# An antibody Fv against 4-carboxymuconolactone decarboxylase

The target is a bacterial 4-carboxymuconolactone decarboxylase. The site is largely helical and brings together three stretches of its chain, mixing charged side chains with nonpolar patches.

Target sequence: MSNDKSDNVFFDLGLQVRKEVLGAAYVDNTLNQSSDFDREFQRWITSTAWGAIWGRTELSLRDRSLITITQLASLGNLEELALHLRATKNTGLSKSDVKEALMQVGVYSGVPAANAAFRIAKKVFEEMED

Starting Fv: VH: QVQLQESGPGLVKPSETLSLTCTVSGFFFYVNFKHWVRQAPGKGLEWLGVIMPDGSKNYNTPFTSRLTISVDTSKNQFSLKLSSVTAADTAVYYCARDDYSGDFHWGQGTLVTVSS VL: EIVLTQSPDFQSVTPKEKVTITCRASQSVSKYLHWYQQKPDQSPKLLIKHATTLLSGIPSRFSGSGSGTDFTLTINSLEAEDAATYYCQQGESFPLTFGQGTKLEIK

Predicted structure:
Amino acid sequence: MSNDKSDNVFFDLGLQVRKEVLGAAYVDNTLNQSSDFDREFQRWITSTAWGAIWGRTELSLRDRSLITITQLASLGNLEELALHLRATKNTGLSKSDVKEALMQVGVYSGVPAANAAFRIAKKVFEEMED
Amino acid sequence: QVQLQESGPGLVKPSETLSLTCTVSGFFFYVNFKHWVRQAPGKGLEWLGVIMPDGSKNYNTPFTSRLTISVDTSKNQFSLKLSSVTAADTAVYYCARDDYSGDFHWGQGTLVTVSS
Amino acid sequence: EIVLTQSPDFQSVTPKEKVTITCRASQSVSKYLHWYQQKPDQSPKLLIKHATTLLSGIPSRFSGSGSGTDFTLTINSLEAEDAATYYCQQGESFPLTFGQGTKLEIK
Repeated sequence: MSNDKSDNVFFDLGLQVRKEVLGAAYVDNTLNQSSDFDREFQRWITSTAWGAIWGRTELSLRDRSLITITQLASLGNLEELALHLRATKNTGLSKSDVKEALMQVGVYSGVPAANAAFRIAKKVFEEMED
Repeated sequence: QVQLQESGPGLVKPSETLSLTCTVSGFFFYVNFKHWVRQAPGKGLEWLGVIMPDGSKNYNTPFTSRLTISVDTSKNQFSLKLSSVTAADTAVYYCARDDYSGDFHWGQGTLVTVSS
Repeated sequence: EIVLTQSPDFQSVTPKEKVTITCRASQSVSKYLHWYQQKPDQSPKLLIKHATTLLSGIPSRFSGSGSGTDFTLTINSLEAEDAATYYCQQGESFPLTFGQGTKLEIK
């Protein structure tokens, strides 16, 4: 896709949703600091992941956040898991909701994955307390 | 409750490097954004820069050549170095954290005076 | 860089009256505008985030409104303890920026 074209409706929606979930200044910085190497990829995930999927209203941001956390925990992607756990402050997913999701990970994806996810979630939530 | 506390010398000579440390209680540095802000006596607030969880940084334009922000996760600390200071750098320096929207939770602040 | 201009710079106010402080951004900051209260010799304290969301523990007499470029902080029955300097701050993009401040005094 050409960098010179006007953003399509998925890009604009995706940018809005990404900023709402992950933080406006952080997302702006990520897009402005991208190099020729990854700029197309960053714009592509804004349109696809954030615009075409996260932007759909059939599920709430809370529900999408829950699904994402469950998938990341099950796959052992702990760095991205930590980011999305922090994002629960913006998506409206409670600590209790996360606990229940990680219990489910333990049953369907195994205890080691759930243990690792619980350790990260505990640290992130401690960090988020005021 | 999470607390931030600035520490470092209160007096720095012109042309030298101002060095401050922020010690943070009650959280790990994996997901929080760490900011420095200053306020010259009787003046407004000036954002200096941020270090983000992935190690990336953003410095306010006037400071890009003089400012370094770094993190020591083993000590729950992040720090500020501002080189080549002048009297214009006299200010109260604040460390702060934000919750993804740039809305700050502040330390107590520490006055640094640049004087011969 | 996004410039925030507050109005007024200074206001002397009688207790129990309504106070309005405005913040105008040089370009859209969407809802990512925050309000702080700073008393002498203290660090700033967050009152309102995302233009309208009142922080826990902040009195309900404080409210915020606006989006885009024009924002307002309202104190709907001023108390003596509200004497302070108030700052707006945008979180839309780096560099993060603050308004010049509005000092409120009690008559």

HC and LC mark the antibody's heavy and light chains, and numbering runs sequentially along each chain. All structures and effects described here are computed predictions, with no binding measurements behind them. Each step edits the current lead, the best design up to that point.

## Aromatic contacts in CDR-H1 and CDR-L3

Step 1 makes HC F33S in CDR-H1, removing a ring that rests against target Y26. The edit is predicted to be severely damaging. The variant cannot be placed reliably on the target, perhaps because serine offers nothing in place of the lost packing.

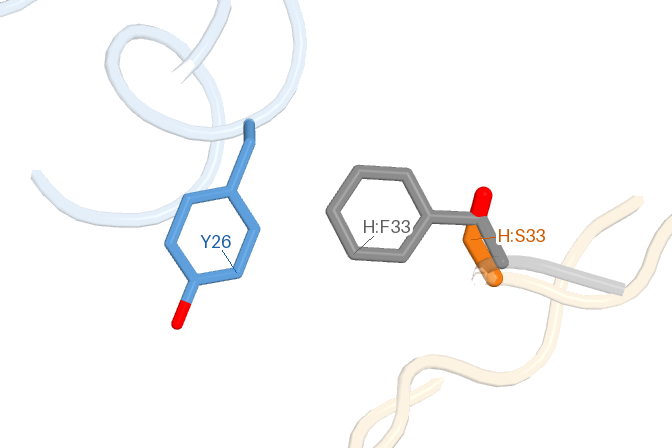
HC F33S overlaid on the earlier pose near target Y26, with the old side chain gray, the new one orange and the target blue. In every panel, a dashed line is a polar contact in that particular model; the text follows the consensus of the predictions, so the two can differ.

Step 2, LC F94V, shortens a CDR-L3 residue lying against target A25 and N29. This variant is a far poorer predicted binder, with no dependable pose. Valine is still nonpolar but probably lacks the reach to cover this stretch of helix.

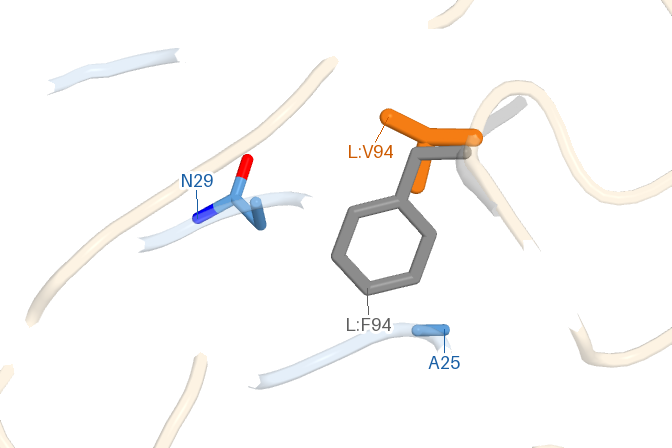
LC F94V overlaid on the earlier pose, beside target A25 and N29.

Step 3, HC F33Y, adds a hydroxyl to the ring that meets target Y26. The predicted effect is strongly negative. The binding mode becomes uncertain, so it is only an inference that the hydroxyl lacks room or a partner.

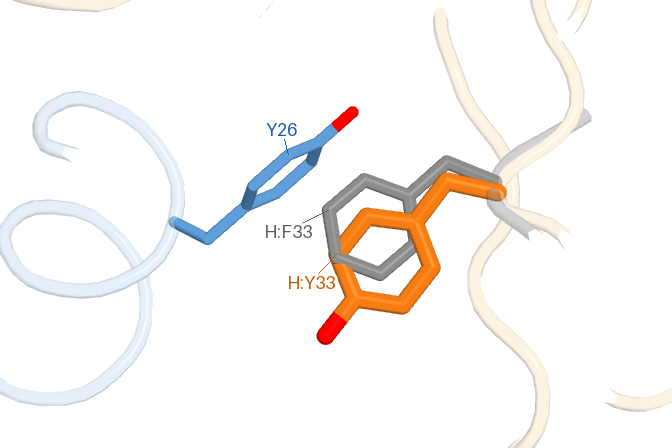
HC F33Y beside target Y26.

## The tip of CDR-H3

Step 4, HC Y100W, enlarges a ring nestled among target L22, R86 and A87. It is computed to be highly unfavorable, and no convincing complex forms in the model. The indole may be too bulky for this junction between helices.

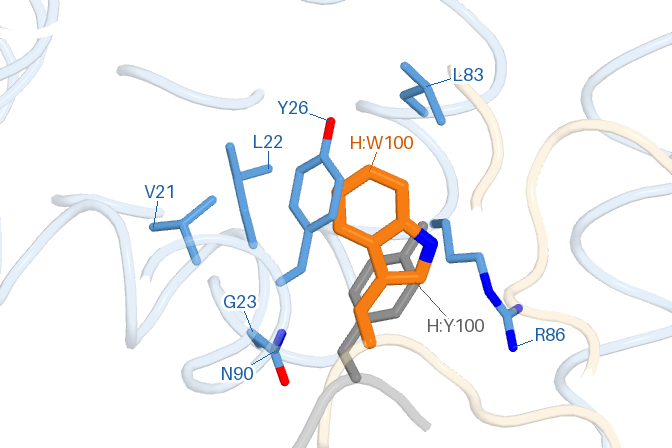
HC Y100W among target L22, Y26, L83, R86 and N90.

Step 5 makes HC Y100F/S101N, removing the hydroxyl from that same tyrosine and replacing a serine with no consistent target contact. The pair is predicted to be advantageous and enters the current lead. HC F100 keeps the tyrosine's contacts and adds target L83, while HC N101 hydrogen bonds to target N90. Either a better nonpolar fit or the new bond could be responsible.

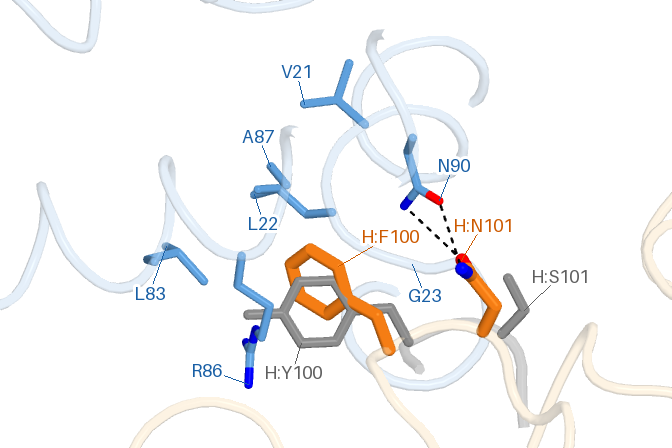
HC Y100F/S101N with target L22, L83, R86, A87 and N90.

Step 6, HC F100G, removes the ring touching target L22, L83, R86 and A87. The variant is predicted to bind much worse and has no reliable placement. Together, the variants here suggest a space that needs filling and suits a single ring.

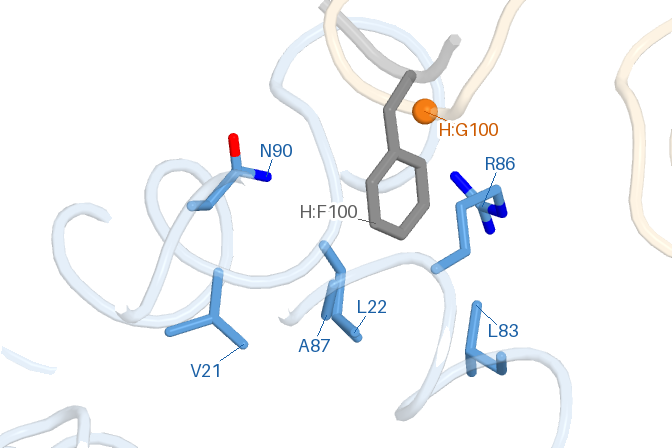
HC F100G with target L22, L83, R86 and A87.

## CDR-H1, CDR-H3 and CDR-L1

Step 7, HC V31E, puts an acid where valine touches target R86, V124, E127 and M128. The predicted effect is negative. Glutamate forms a salt bridge with target R86, but the contact with target M128 and the backbone bond to R86 disappear, as does HC F33's packing against R86. The bridge seemingly cannot repay these losses and the placement of an acid beside target E127.

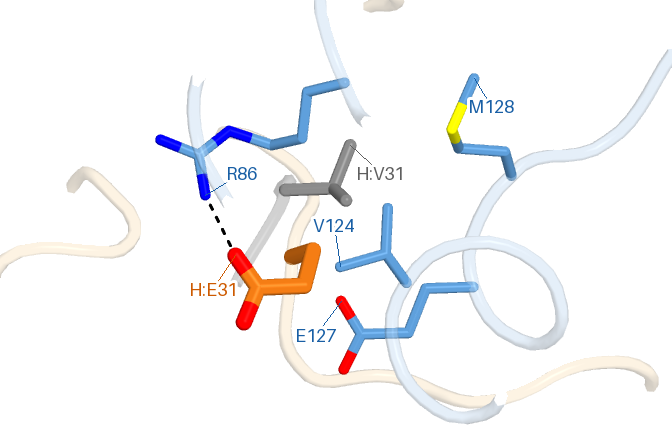
HC V31E among target R86, V124, E127 and M128.

Step 8, HC D99N, neutralizes a CDR-H3 aspartate that pairs with target K89 but also lies near target D130. The variant is a better predicted binder and becomes the current lead. Asparagine still rests against target K89, so relief of repulsion from D130 plausibly outweighs the lost salt bridge.

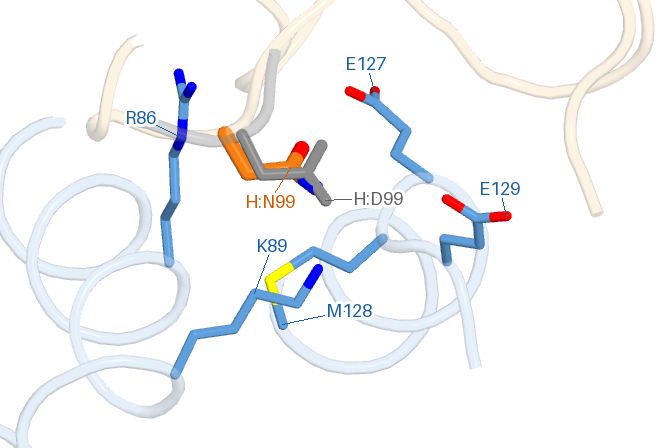
HC D99N near target K89, E127, M128 and E129.

Step 9 combines HC Y30S with LC Y32F. The HC tyrosine covers target I120, K123 and V124 and bonds through its backbone to target E127; the LC tyrosine, in CDR-L1, touches target A24. The combination is computed to be very unfavorable. HC S30 makes no lasting contact, whereas LC F32 retains target A24 and adds K19. Lost HC packing is a likely contributor, though the pair cannot apportion the effect.

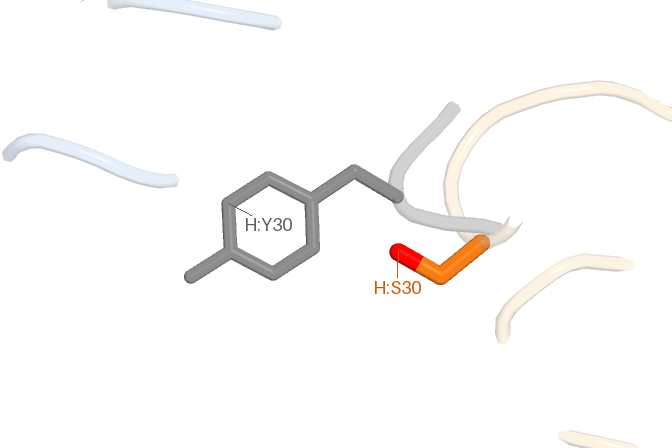
HC Y30S, with the old binder overlaid on the new pose and no target residue near enough to draw.

Step 10, HC V31R, puts a long cation in place of the valine against target R86, V124 and E127. It is predicted to be highly damaging, leaving the pose unresolved. Crowding and repulsion from target R86 are both plausible causes.

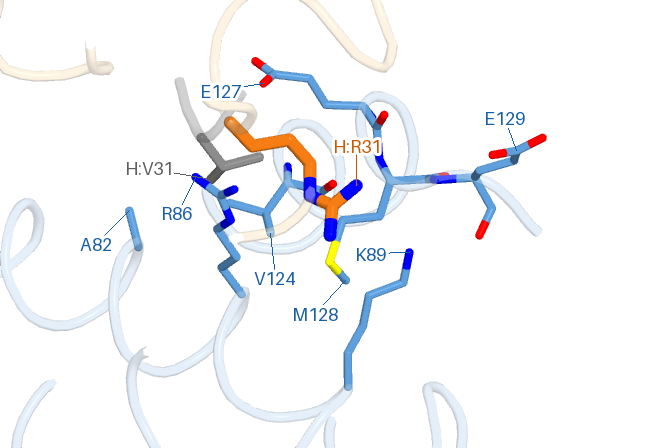
HC V31R overlaid on the earlier pose, near target R86, K89, V124 and E127.

Step 11 makes HC Y30S alone, taking the ring off target I120, K123 and V124. The variant is predicted to bind worse. Serine only grazes target E127, which supports a packing role for the tyrosine. The loss is smaller than in step 9, suggesting that LC Y32F added to the cost there.

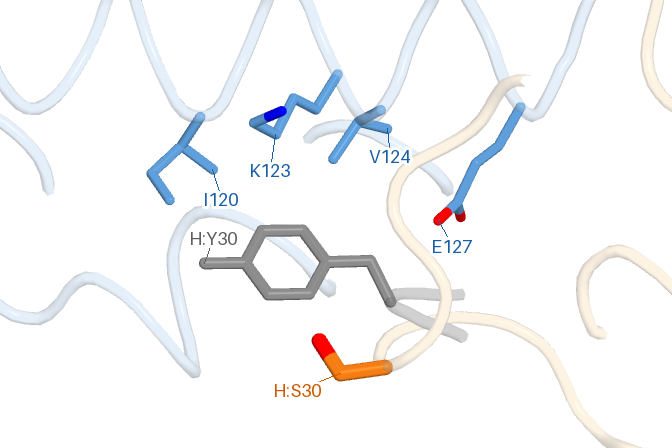
HC Y30S beside target I120, K123, V124 and E127.

## CDR-L3 and the neighboring HC loops

Step 12, LC G91E, adds a side chain where glycine shares a backbone hydrogen bond with target A25. The predicted effect is positive, and the edit is carried forward. That bond persists, and the glutamate gains no target contact to explain the result. Elsewhere, HC F28, V31 and R97 gain contacts with target E127, A82 and E129, respectively, while HC N101 loses its bond to target N90, so the Fv may sit a little differently.

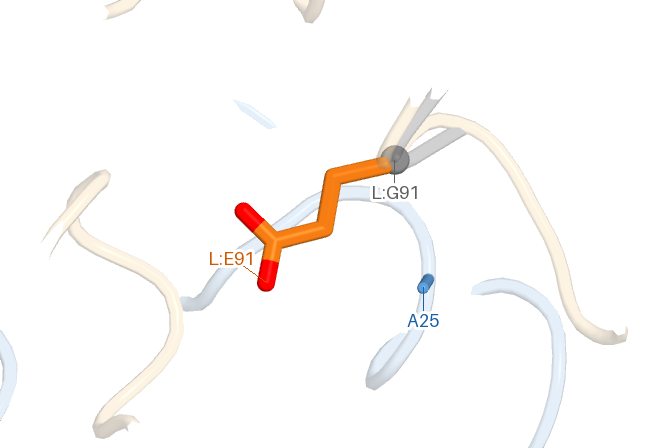
LC G91E beside target A25.

Step 13 joins HC F33D/M52F to LC E92N/S93N. Beforehand, HC F33 lies against target Y26 and R86, and HC M52, in CDR-H2, just brushes target N29. LC E92 pairs with target K19 and bonds to the backbone of A25, while LC S93 touches target D28. The set is computed to be favorable and becomes the current lead.

HC D33 now forms a salt bridge with target R86, and HC F52 covers target A25, Y26 and N29. LC N92 and N93 hydrogen bond to target K19 and D28, respectively, and HC D54 gains a bond to target Y26. The new ring may take over the packing against Y26, freeing HC position 33 for a charge pair. That would fit the contrast with step 1, but no single edit can be credited.

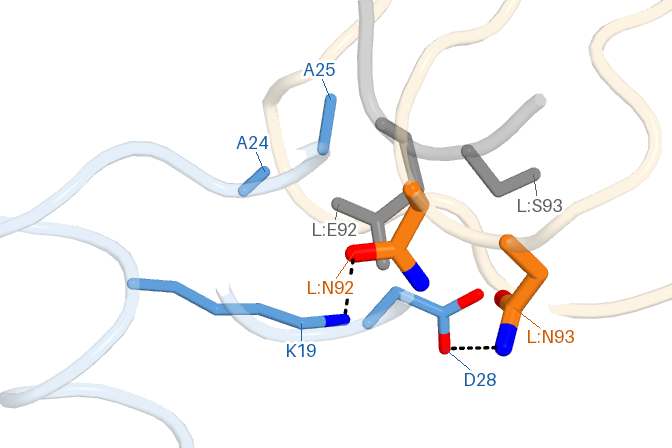
LC E92N/S93N with target K19, A24, A25 and D28.

Step 14, HC V31G, removes the side chain set among target R86, V124, E127 and M128. The result is a much poorer predicted binder. Glycine keeps only a backbone bond to target E127, and neighboring HC Y30 and N32 also lose contacts. Valine probably both fills this space and steadies the loop.

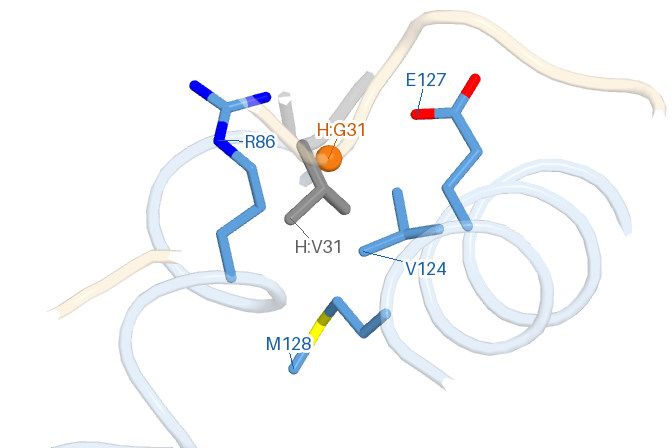
HC V31G among target R86, V124, E127 and M128.

Step 15, LC F94K, replaces the ring now spanning target A25, D28 and N29. The edit is computed to be strongly unfavorable. Only the backbone bond to target D28 survives here, with no salt bridge, and HC N58 loses its bond to target N32. Like valine, lysine seems unable to stand in for a broad aromatic face.

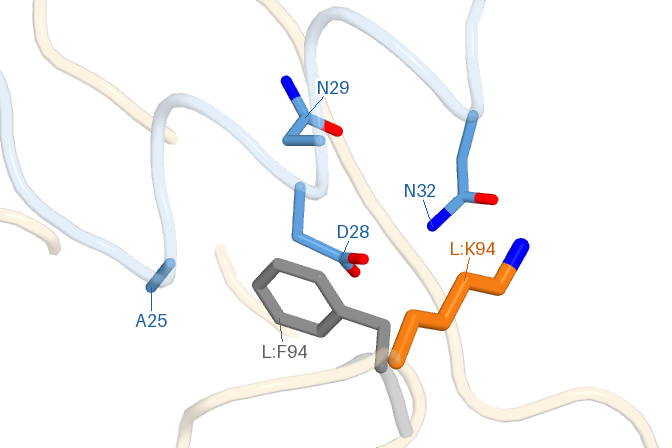
LC F94K beside target A25, D28, N29 and N32.

## Across the HC loops

Step 16 makes HC Y30T/F52Y. The original tyrosine contacts target A82, I120, K123 and V124, and the phenylalanine meets target A25, Y26 and N29. This variant is predicted to bind far worse. HC T30 retains just its backbone bond to target E127, HC Y52 loses target A25, and HC V31 loses packing against target R86 and M128. New contacts elsewhere apparently fail to compensate, and each edit's share remains unknown.

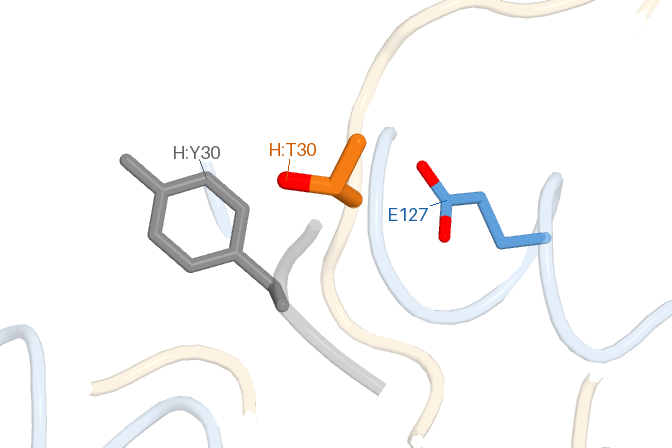
HC Y30T near target E127, with the old binder overlaid on the new pose.

Step 17, HC V31G/N99E, again removes the valine between target R86 and V124, and replaces an asparagine that hydrogen bonds with target K89 and M128. The predicted effect is sharply negative. HC E99 forms a salt bridge with target K89 and contacts E129, but the valine's packing is gone. Since HC V31G alone is already very costly, the effect of HC N99E is unclear.

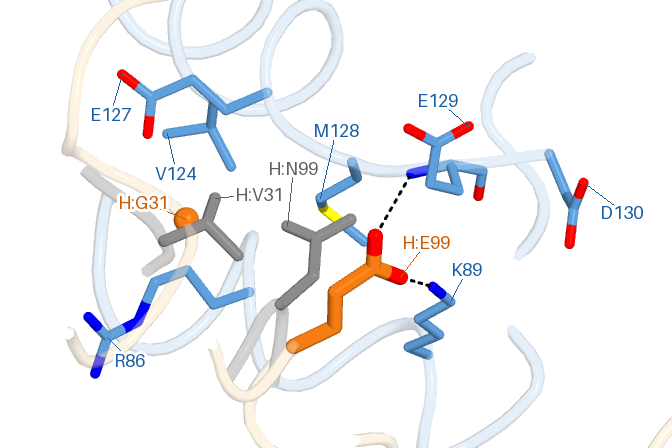
HC V31G/N99E with target R86, K89, V124, E127 and E129.

## The assembled interface

The best design is the lead from step 13, which carries HC F33D/M52F/D99N/Y100F/S101N and LC G91E/E92N/S93N. It is predicted to bind far better than the start, and its interface is modelled with confidence.

Final Fv: VH: QVQLQESGPGLVKPSETLSLTCTVSGFFFYVNDKHWVRQAPGKGLEWLGVIFPDGSKNYNTPFTSRLTISVDTSKNQFSLKLSSVTAADTAVYYCARDNFNGDFHWGQGTLVTVSS VL: EIVLTQSPDFQSVTPKEKVTITCRASQSVSKYLHWYQQKPDQSPKLLIKHATTLLSGIPSRFSGSGSGTDFTLTINSLEAEDAATYYCQQENNFPLTFGQGTKLEIK

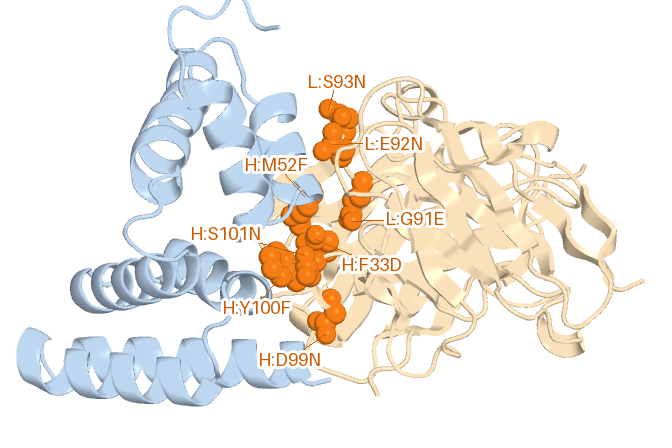
The final complex, with the target pale blue, the binder pale orange and side chains that differ from the start as orange spheres.

The predictions favor closely fitted packing residues: phenylalanine at HC 100 against target L22 and A87, tyrosine at HC 30 along target I120 to V124, compact valine at HC 31, and phenylalanine at LC 94 over target A25 and N29.

Around these, they favor neutral asparagine at HC 99, glutamate over glycine at LC 91, and a CDR-H1 backbone that bonds to target E127. Other preferences have support only in combination: a ring at HC 52 with aspartate at HC 33, and hydrogen-bonding asparagines at HC 101, LC 92 and LC 93.

They argue against shrinking the packing residues, enlarging HC 100 to tryptophan, placing a charge at HC 31 or LC 94, and changing HC F33 alone to serine or tyrosine. On this surface, a new salt bridge is not expected to make up for lost packing.